The starting design was a 94-residue minibinder set against a HEAT repeat protein from Actinomycetes, possibly a single domain of it. All structures described here, and every gain, loss or neutral effect, came from computation rather than experiment.

Target sequence: MTMPKQDLDTIRAFQGLEDGRSPVRLQAALAVGTTPDPRFIDKLIERCAVEPDFYVRDMLTWALTRHSASMTVPKLIDELRSARVQARSQALHTLVQDRRPASMAGDHAGASDRRRRRGGAERLASSGHTCARR

Starting binder: DNIDISIYIEENEDGSYKFIMEFVMEEGLLKQVKELEEQVKELSRNFGVDIRFKERRENNKLRVIIEVESDDYDIGYRIIQALYYYLLVLEREQ

Folding the sequences together gives this model.
Amino acid sequence: MTMPKQDLDTIRAFQGLEDGRSPVRLQAALAVGTTPDPRFIDKLIERCAVEPDFYVRDMLTWALTRHSASMTVPKLIDELRSARVQARSQALHTLVQDRRPASMAGDHAGASDRRRRRGGAERLASSGHTCARR
Amino acid sequence: DNIDISIYIEENEDGSYKFIMEFVMEEGLLKQVKELEEQVKELSRNFGVDIRFKERRENNKLRVIIEVESDDYDIGYRIIQALYYYLLVLEREQ
């Protein structure tokens, strides 16, 4: 039997996670998080330790939370002993992530009560800080 | 320098989500708009997610609206984040 399509996709994801271009690495991290496979876990942890781009690191930690906690948590706890500062900080960040559905984590773009009713079909909300004005 | 970008989320009646990113660009940046449209097509194909790319001319500017529809809030949110990142990269290249 020749290599299944899923194995080819896995090889491409591994290669994308190490591409020299950050948009390619970001898309690879998104892909790995979207379709989890336990074979990605070690690579994801390795990439968290060395990835220089903040957005790519955030996607990598998200991708790890898409995998079973029973498989990731022991490895992340081991990573807290790494000699590398970024490896420890990214492991801690991943371990404290809320793994519940995002609808339970609240609205990341601000309150959803700024309403579909008020805006009709052309609703606009800025993502970002609607911090206290007081 | 910065493109003013609005991102918001709507919940459809069937419980799925629509993630909307909207921004206005000078028409002189058509190359960047075309590159972003190609990235939208690639993401839609690669992830099997409905992503729509819309353009409207507003005087001397181009309004771009990108809509990601997903049954999975988490996936849709991350796709719109990836598109936002691509826009930031393209903006730096001008």

The binder laid two helices across a largely helical face of the target. From helix 1, Gln39 and Leu43 met target Gln27, while Phe47 rested on target Leu30, Ala31 and Thr34. On helix 2, Asp74, Ile75 and Arg78 gathered around target Trp62, with Arg78 also forming a salt bridge to target Asp58. Further along, binder Tyr84, Tyr85, Tyr86, Leu88 and Val89 covered the region around target Pro23 and Tyr55. Each variant was compared with the parent sequence, meaning the best design up to that point.

## Variant 1: E11K, F47V, D74M, I75E

Together, E11K, F47V, D74M and I75E ranked far lower than the parent sequence, and the complex could no longer be modelled reliably. Binder Phe47 had covered target Leu30, Ala31 and Thr34, Asp74 had hydrogen-bonded to target Trp62, and Ile75 had touched both Thr34 and Trp62. Shrinking the ring and putting a charge in place of isoleucine plausibly spoiled this patch, though no single mutation could be blamed. Binder Glu11 had no lasting contact.

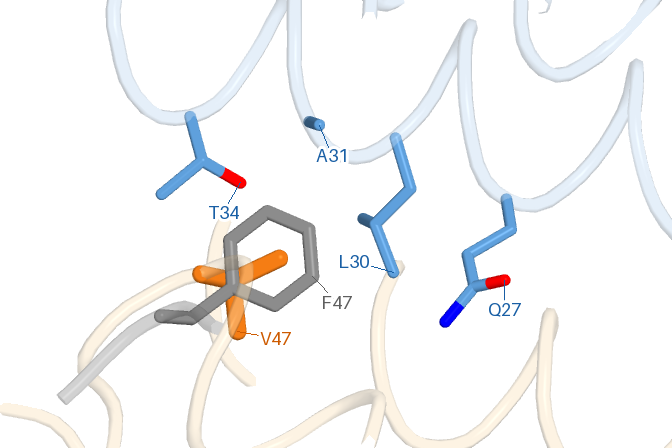
F47V beside target Gln27, Leu30, Ala31 and Thr34, with the old side chain gray, the new one orange and target residues blue. Throughout, dashed lines are the polar contacts of just the one model drawn; some don't hold up in repeat predictions, and the text doesn't count them.

## Variant 2: Y17R, E22M, D74Y, Y85L

The combination of Y17R, E22M, D74Y and Y85L was predicted to be very harmful, leaving the binder's placement uncertain. Binder Tyr85 had lain among target Ser22, Pro23, Leu26, Asp53 and Tyr55, hydrogen-bonding to Ser22 and Asp53. Leucine has neither its ring nor its hydroxyl. Replacing binder Asp74 beside target Trp62 may have added to the cost, whereas binder Tyr17 and Glu22 had made little or no contact.

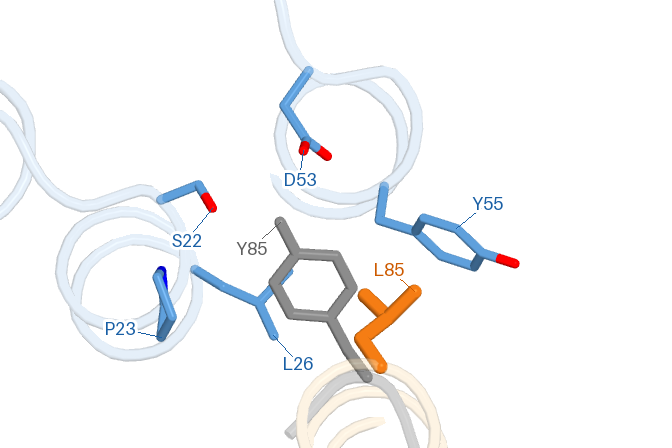
Y85L, overlaid on the earlier pose, with target Ser22, Pro23, Leu26, Asp53 and Tyr55.

## Variant 3: I9L, E22S, F47I, I79R

A variant carrying I9L, E22S, F47I and I79R was far inferior by the score. Binder Ile47 failed to hold the surface that phenylalanine had covered, and Arg79 found no partner where isoleucine had grazed target Leu30, an unpromising neighbor for a charge. Binder positions 9 and 22 stayed peripheral. As the binder moved, its Ile75 lost target Thr34, its Tyr84 left target Tyr55, and its Tyr86 lost a hydrogen bond to target Gln27.

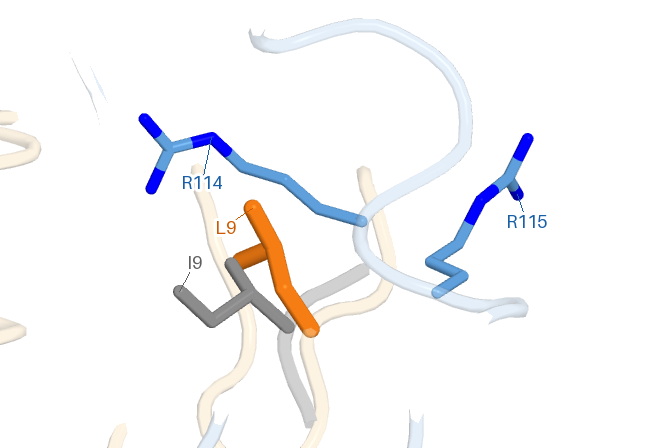
I9L near target Arg114 and Arg115, with the old binder overlaid on the new pose.

## Variant 4: I75A

On its own, I75A was computed to be strongly unfavorable, and no dependable binding arrangement emerged. Binder Ile75 had fitted against target Thr34 and Trp62. Alanine's methyl group is probably too short to fill that space, suggesting that the site needed hydrophobic bulk.

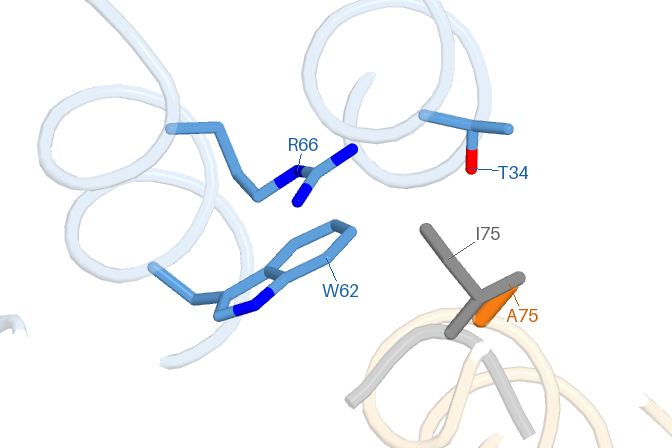
I75A, overlaid on the earlier pose, with target Thr34, Trp62 and Arg66.

## Variant 5: N46L

N46L ranked lower than the parent sequence. Binder Asn46 had only brushed target Gln27, and leucine made similarly faint contact with target Gln27 and Asp9. The binder shifted and its Tyr84 left target Tyr55, but these small changes offered no clear explanation.

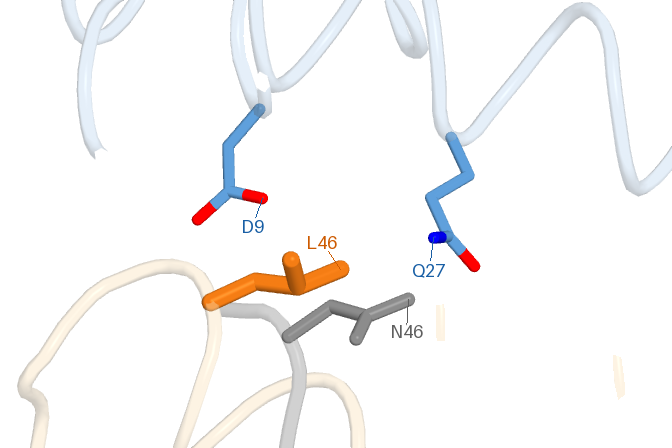
N46L beside target Asp9 and Gln27.

## Variant 6: E22V, F47S, Y85F, Y86N

E22V, F47S, Y85F and Y86N were jointly predicted to be very harmful. Binder Ser47 merely skimmed target Thr34 and Thr35. Lacking a hydroxyl, Phe85 made no hydrogen bonds and kept only target Leu26 and Tyr55. Asn86 still touched target Pro23 but lost tyrosine's hydrogen bonds to that residue's backbone and to Gln27. Binder position 22 remained out of contact.

In the altered pose, binder Leu43 and Ala82 reached target Leu30 and Leu26, respectively, but binder Ile75 left target Trp62, and binder Tyr84 and Leu88 left target Tyr55.

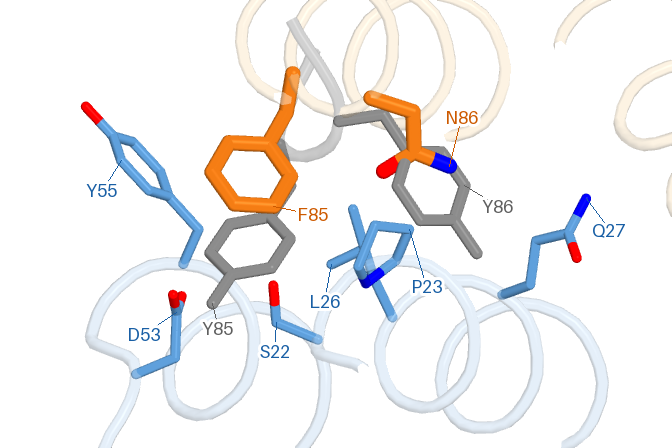
Y85F and Y86N with target Ser22, Pro23, Leu26, Gln27, Asp53 and Tyr55.

## Variant 7: Y85V

Y85V alone was far inferior by the score and yielded no trustworthy model of the complex. Valine is short and wholly nonpolar, so it presumably could neither span the hollow between target Pro23, Leu26 and Tyr55 nor replace the hydrogen bonds. This isolated binder Tyr85 as important, without separating the value of its ring from that of its hydroxyl.

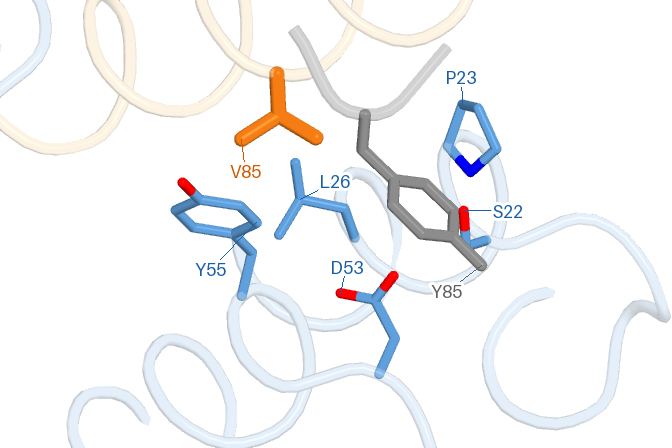
Y85V among target Ser22, Pro23, Leu26, Asp53 and Tyr55.

## Variant 8: Y8V

Y8V was predicted to be harmless but brought no gain, so it was not kept. Neither side chain at this position on the binder's first strand engaged the target. Binder Tyr84 again slipped off target Tyr55, suggesting that this contact was dispensable.

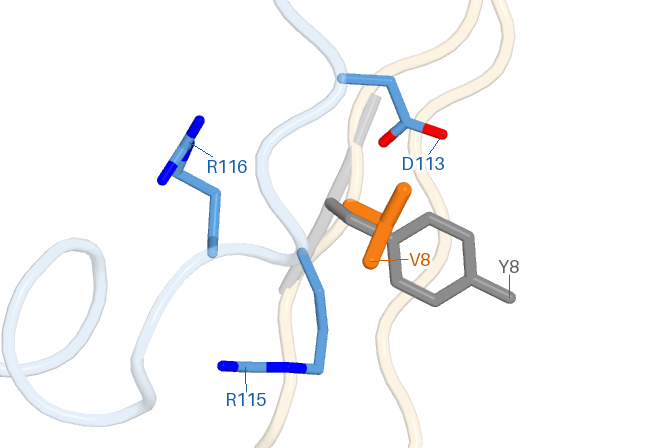
Y8V near target Asp113, Arg115 and Arg116, with the old binder overlaid on the new pose.

## Variant 9: Y17H, N46L, R56N, Q81R

With Y17H, N46L, R56N and Q81R, the design ranked much lower. Binder Arg81 formed a salt bridge to target Asp58, which glutamine had hardly reached. However, the pose changed, separating binder Tyr85 from target Ser22 and Pro23, and binder Tyr84 from target Tyr55. Binder Leu46 still only grazed target Gln27, while His17 and Asn56 made no stable contact. The new charge pair did not rescue the combination, and its own effect could not be judged.

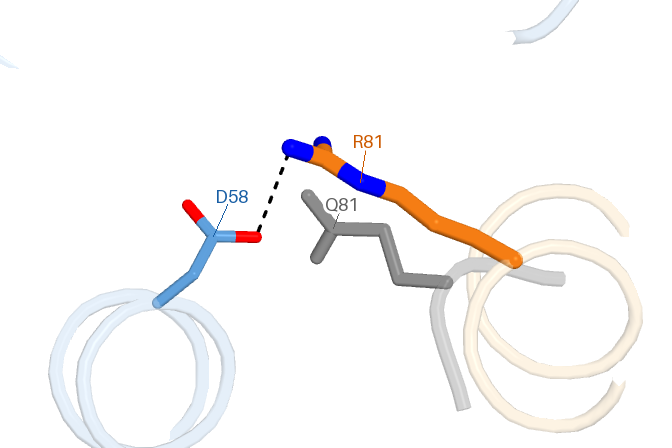
Q81R beside target Asp58.

## Variant 10: V89I

V89I was computed to be favorable and became the parent sequence. Valine had touched target Pro23, and isoleucine, one carbon larger, also reached target Tyr55, probably filling that nonpolar corner better. As the binder resettled, its Tyr85 exchanged the hydrogen bond to target Ser22 for one to Asp58, and leaned against target Asp58 and Met59. Binder Arg78 lost target Met59, and binder Tyr84 lost target Tyr55.

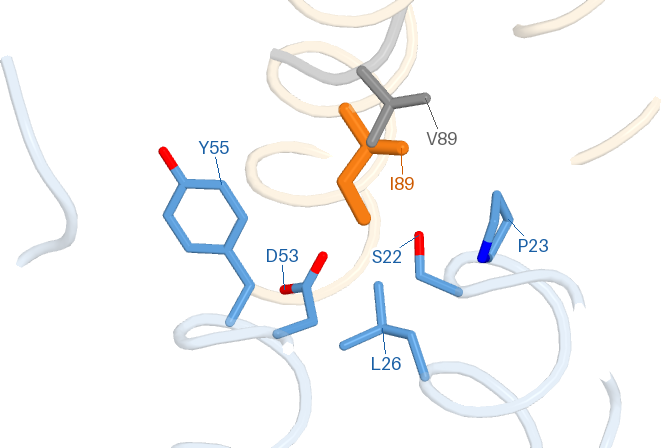
V89I with target Ser22, Pro23, Leu26, Asp53 and Tyr55.

## Variant 11: Q81K

Added to V89I, Q81K was superior by the score and was carried forward. Binder Gln81 had lightly touched target Asp58 and Met59, whereas lysine made a salt bridge to Asp58. Binder Arg78 also regained target Met59. A positive charge suits that acidic neighbor, although the gain could also have come from the accompanying change of pose.

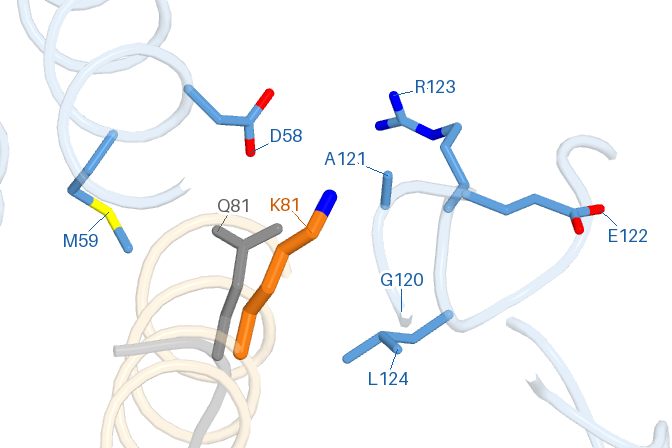
Q81K with target Asp58, Met59 and the stretch from Gly120 to Leu124.

## Variant 12: Y77L, Y86F, L88Y, R92Q

The set Y77L, Y86F, L88Y and R92Q was computed to be strongly unfavorable. In the current parent sequence, binder Arg92 paired with target Asp53, and neutral glutamine lost that salt bridge. The bulkier Tyr88 hardly met target Tyr55, against which leucine had packed. Phe86 kept target Pro23, while Leu77 lost slight contacts with target Arg123 and Leu124.

Elsewhere, binder Gln39 and Glu42 came away from target Gln27, and binder Tyr73 from target Ala102. Binder Tyr84 and Tyr85 picked up target His129 and Ser22, respectively, evidently without compensating.

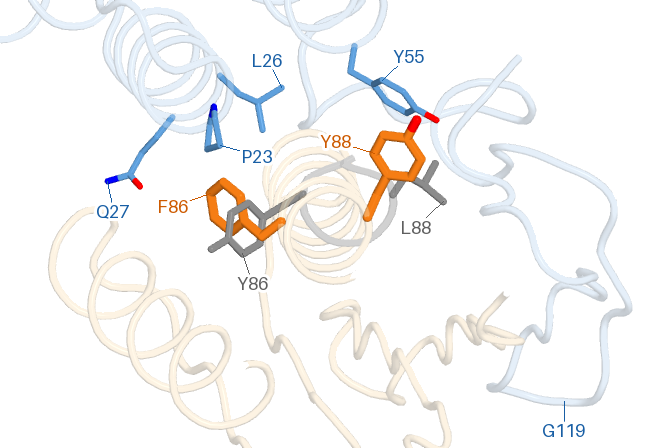
Y86F and L88Y with target Pro23, Leu26, Gln27, Tyr55 and Gly119.

## Variant 13: I5V

I5V ranked level with the parent sequence and was not adopted. Neither isoleucine nor valine at this binder strand position held the target. Binder Glu42 lost target Gln27 as the pose moved, at no apparent cost.

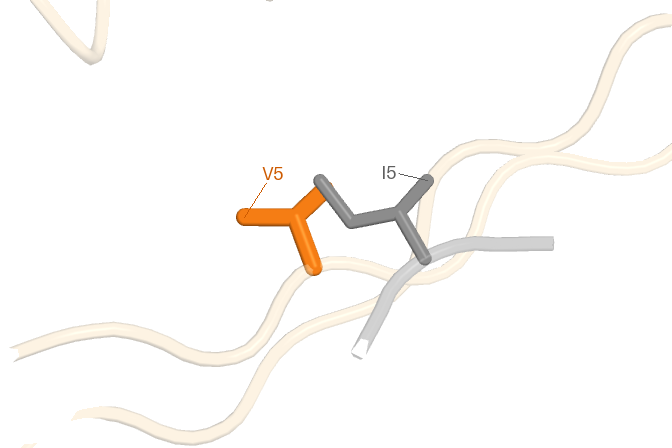
I5V, with no target residue near enough to draw.

## Variant 14: E13Y

E13Y was computed to be neutral, leaving the parent sequence unchanged. This binder loop position had no persistent target contact before or after, so the added ring had nothing to settle against. Binder Glu42 again drifted off target Gln27.

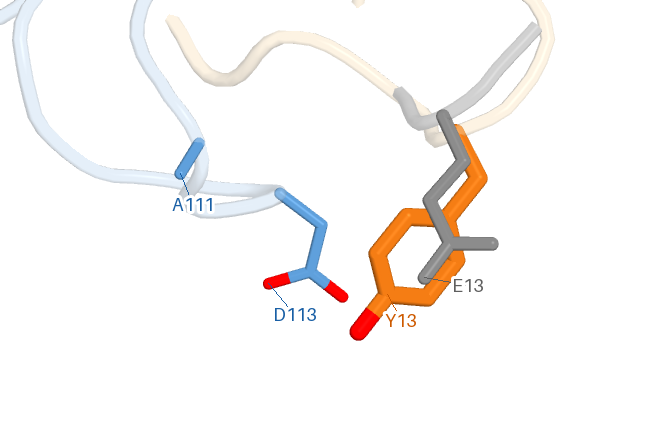
E13Y near target Ala111 and Asp113, with the old binder overlaid on the new pose.

## Variant 15: R92L

R92L ranked far lower. Binder Arg92 had formed a salt bridge with target Asp53, while leucine found no contact and the pose shifted. Glutamine had also lost this pairing, but here the mutation stood alone, supporting the inference that a long, positive side chain helped secure the end of helix 2.

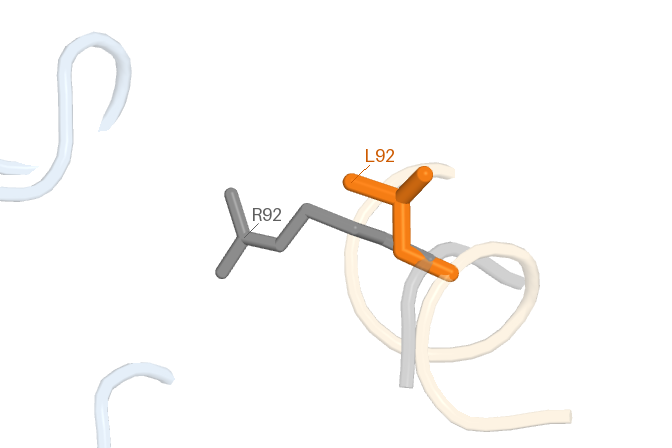
R92L, with the old binder overlaid on the new pose and no target residue near enough to draw.

## Variant 16: K81I

K81I was about equal by the score, and lysine was retained. Isoleucine gave up the salt bridge to target Asp58 without making another contact. Binder Ile7 also left target Leu124, and binder Glu42 left target Gln27. The salt bridge therefore seemed dispensable, and it could not by itself explain why lysine had outranked glutamine.

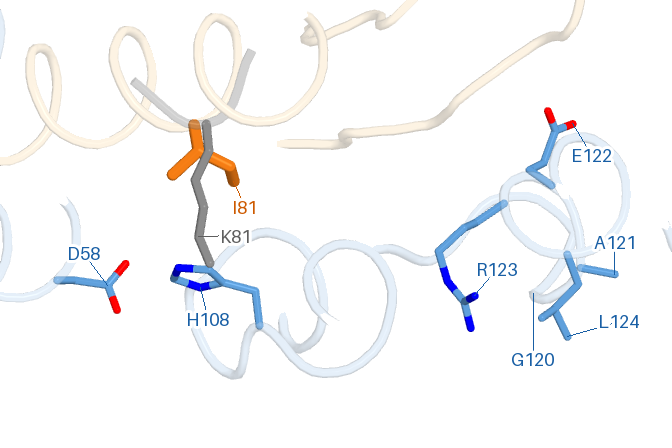
K81I with target Asp58, His108 and the stretch from Gly120 to Leu124.

## Variant 17: I3L

I3L was predicted to be harmless, with no benefit, and was set aside. It exchanged similar hydrophobic side chains in a loop near the binder's N-terminus. The pose moved, but neither residue engaged the target.

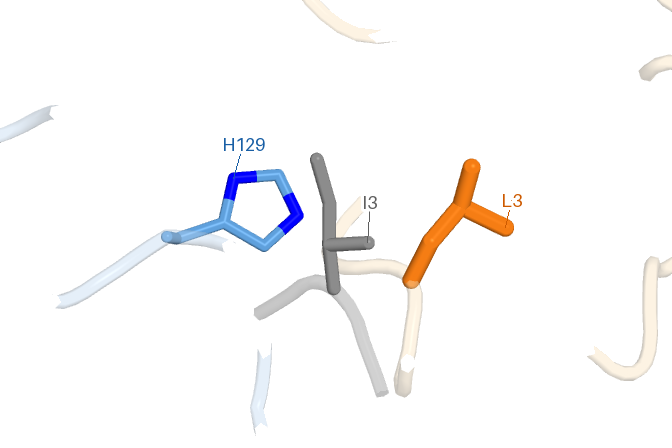
I3L near target His129, with the old binder overlaid on the new pose.

## Variant 18: I3L, I5V, N46L, E91L

Combining I3L, I5V, N46L and E91L was predicted to be helpful, and this became the parent sequence. Binder Leu46 now lay against target Gln27, which asparagine had only brushed. Binder positions 3, 5 and 91 stayed clear of the target, while binder Glu42 and Tyr73 lost target Gln27 and Ala102, respectively.

No single mutation could take the credit. I3L and I5V had each been neutral, E91L was never tested alone, and N46L had ranked lower in the starting design. Any benefit from Leu46 probably depended on the surrounding sequence.

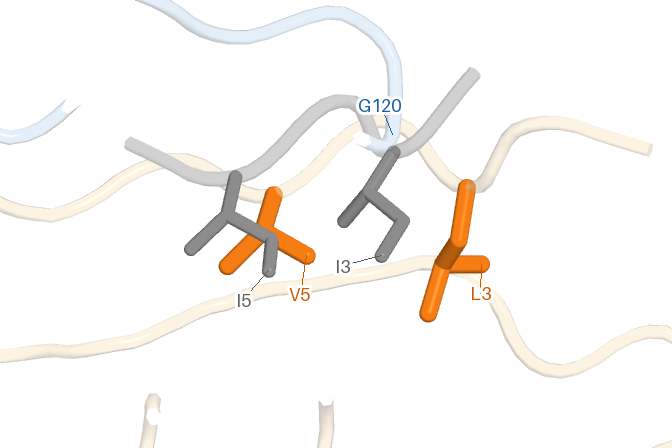
I3L and I5V near target Gly120.

## Variant 19: F47Y

F47Y was far inferior by the score. Binder Tyr47 kept the contacts with target Leu30, Ala31 and Thr34 and added a hydrogen bond to the Ala31 backbone, but the binder shifted and its Leu46 left target Gln27. The contacts did not fully explain so large a drop. Accommodating the hydroxyl may have pushed helix 1 out of its preferred position.

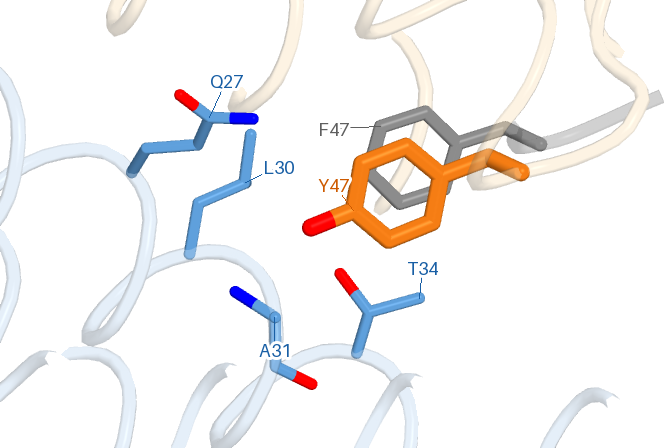
F47Y beside target Gln27, Leu30, Ala31 and Thr34.

## The resulting design

The best design was variant 18, carrying I3L, I5V, N46L, Q81K, V89I and E91L. It ranked far higher than the start, and its interface was predicted with confidence.

Final binder: DNLDVSIYIEENEDGSYKFIMEFVMEEGLLKQVKELEEQVKELSRLFGVDIRFKERRENNKLRVIIEVESDDYDIGYRIIKALYYYLLILLREQ

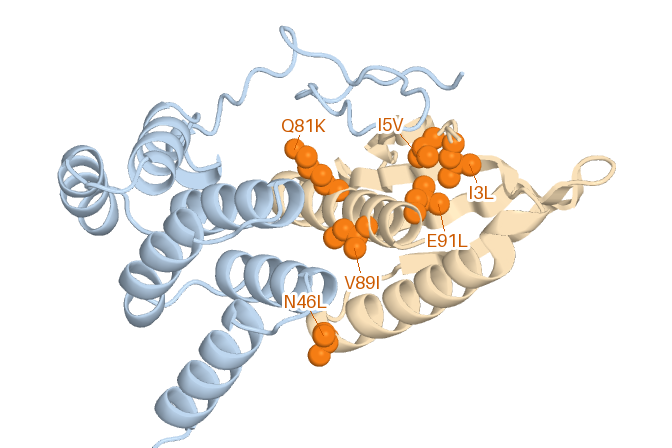
The whole final complex, with the target pale blue, the binder pale orange and side chains that differ from the start as orange spheres.

## What the target wants

The predictions favored well-fitted hydrophobic side chains at binder positions 47 and 75: phenylalanine over target Leu30, Ala31 and Thr34, and isoleucine between target Thr34 and Trp62. Further along helix 2, they favored binder Tyr85, packing among target Leu26, Tyr55 and Met59 and hydrogen-bonding to Asp58, with Ile89 spanning target Pro23 and Tyr55. Binder Leu43, Leu46, Ile79, Tyr86 and Leu88 completed the modelled packing, and Gln39 hydrogen-bonded to target Gln27.

Among the charges, binder Arg92 opposite target Asp53 had the clearest support. Binder Arg78 paired with target Asp58, and binder Asp74 with target Arg66, though neither was tested alone. At position 81, lysine was preferred to glutamine, but isoleucine did about as well.

The predictions argued against shrinking binder positions 75 or 85, removing the charge at 92, or adding a hydroxyl at 47. Single mutations away from the interface made little difference, and an extra hydrogen bond or salt bridge was no guarantee of stronger predicted binding.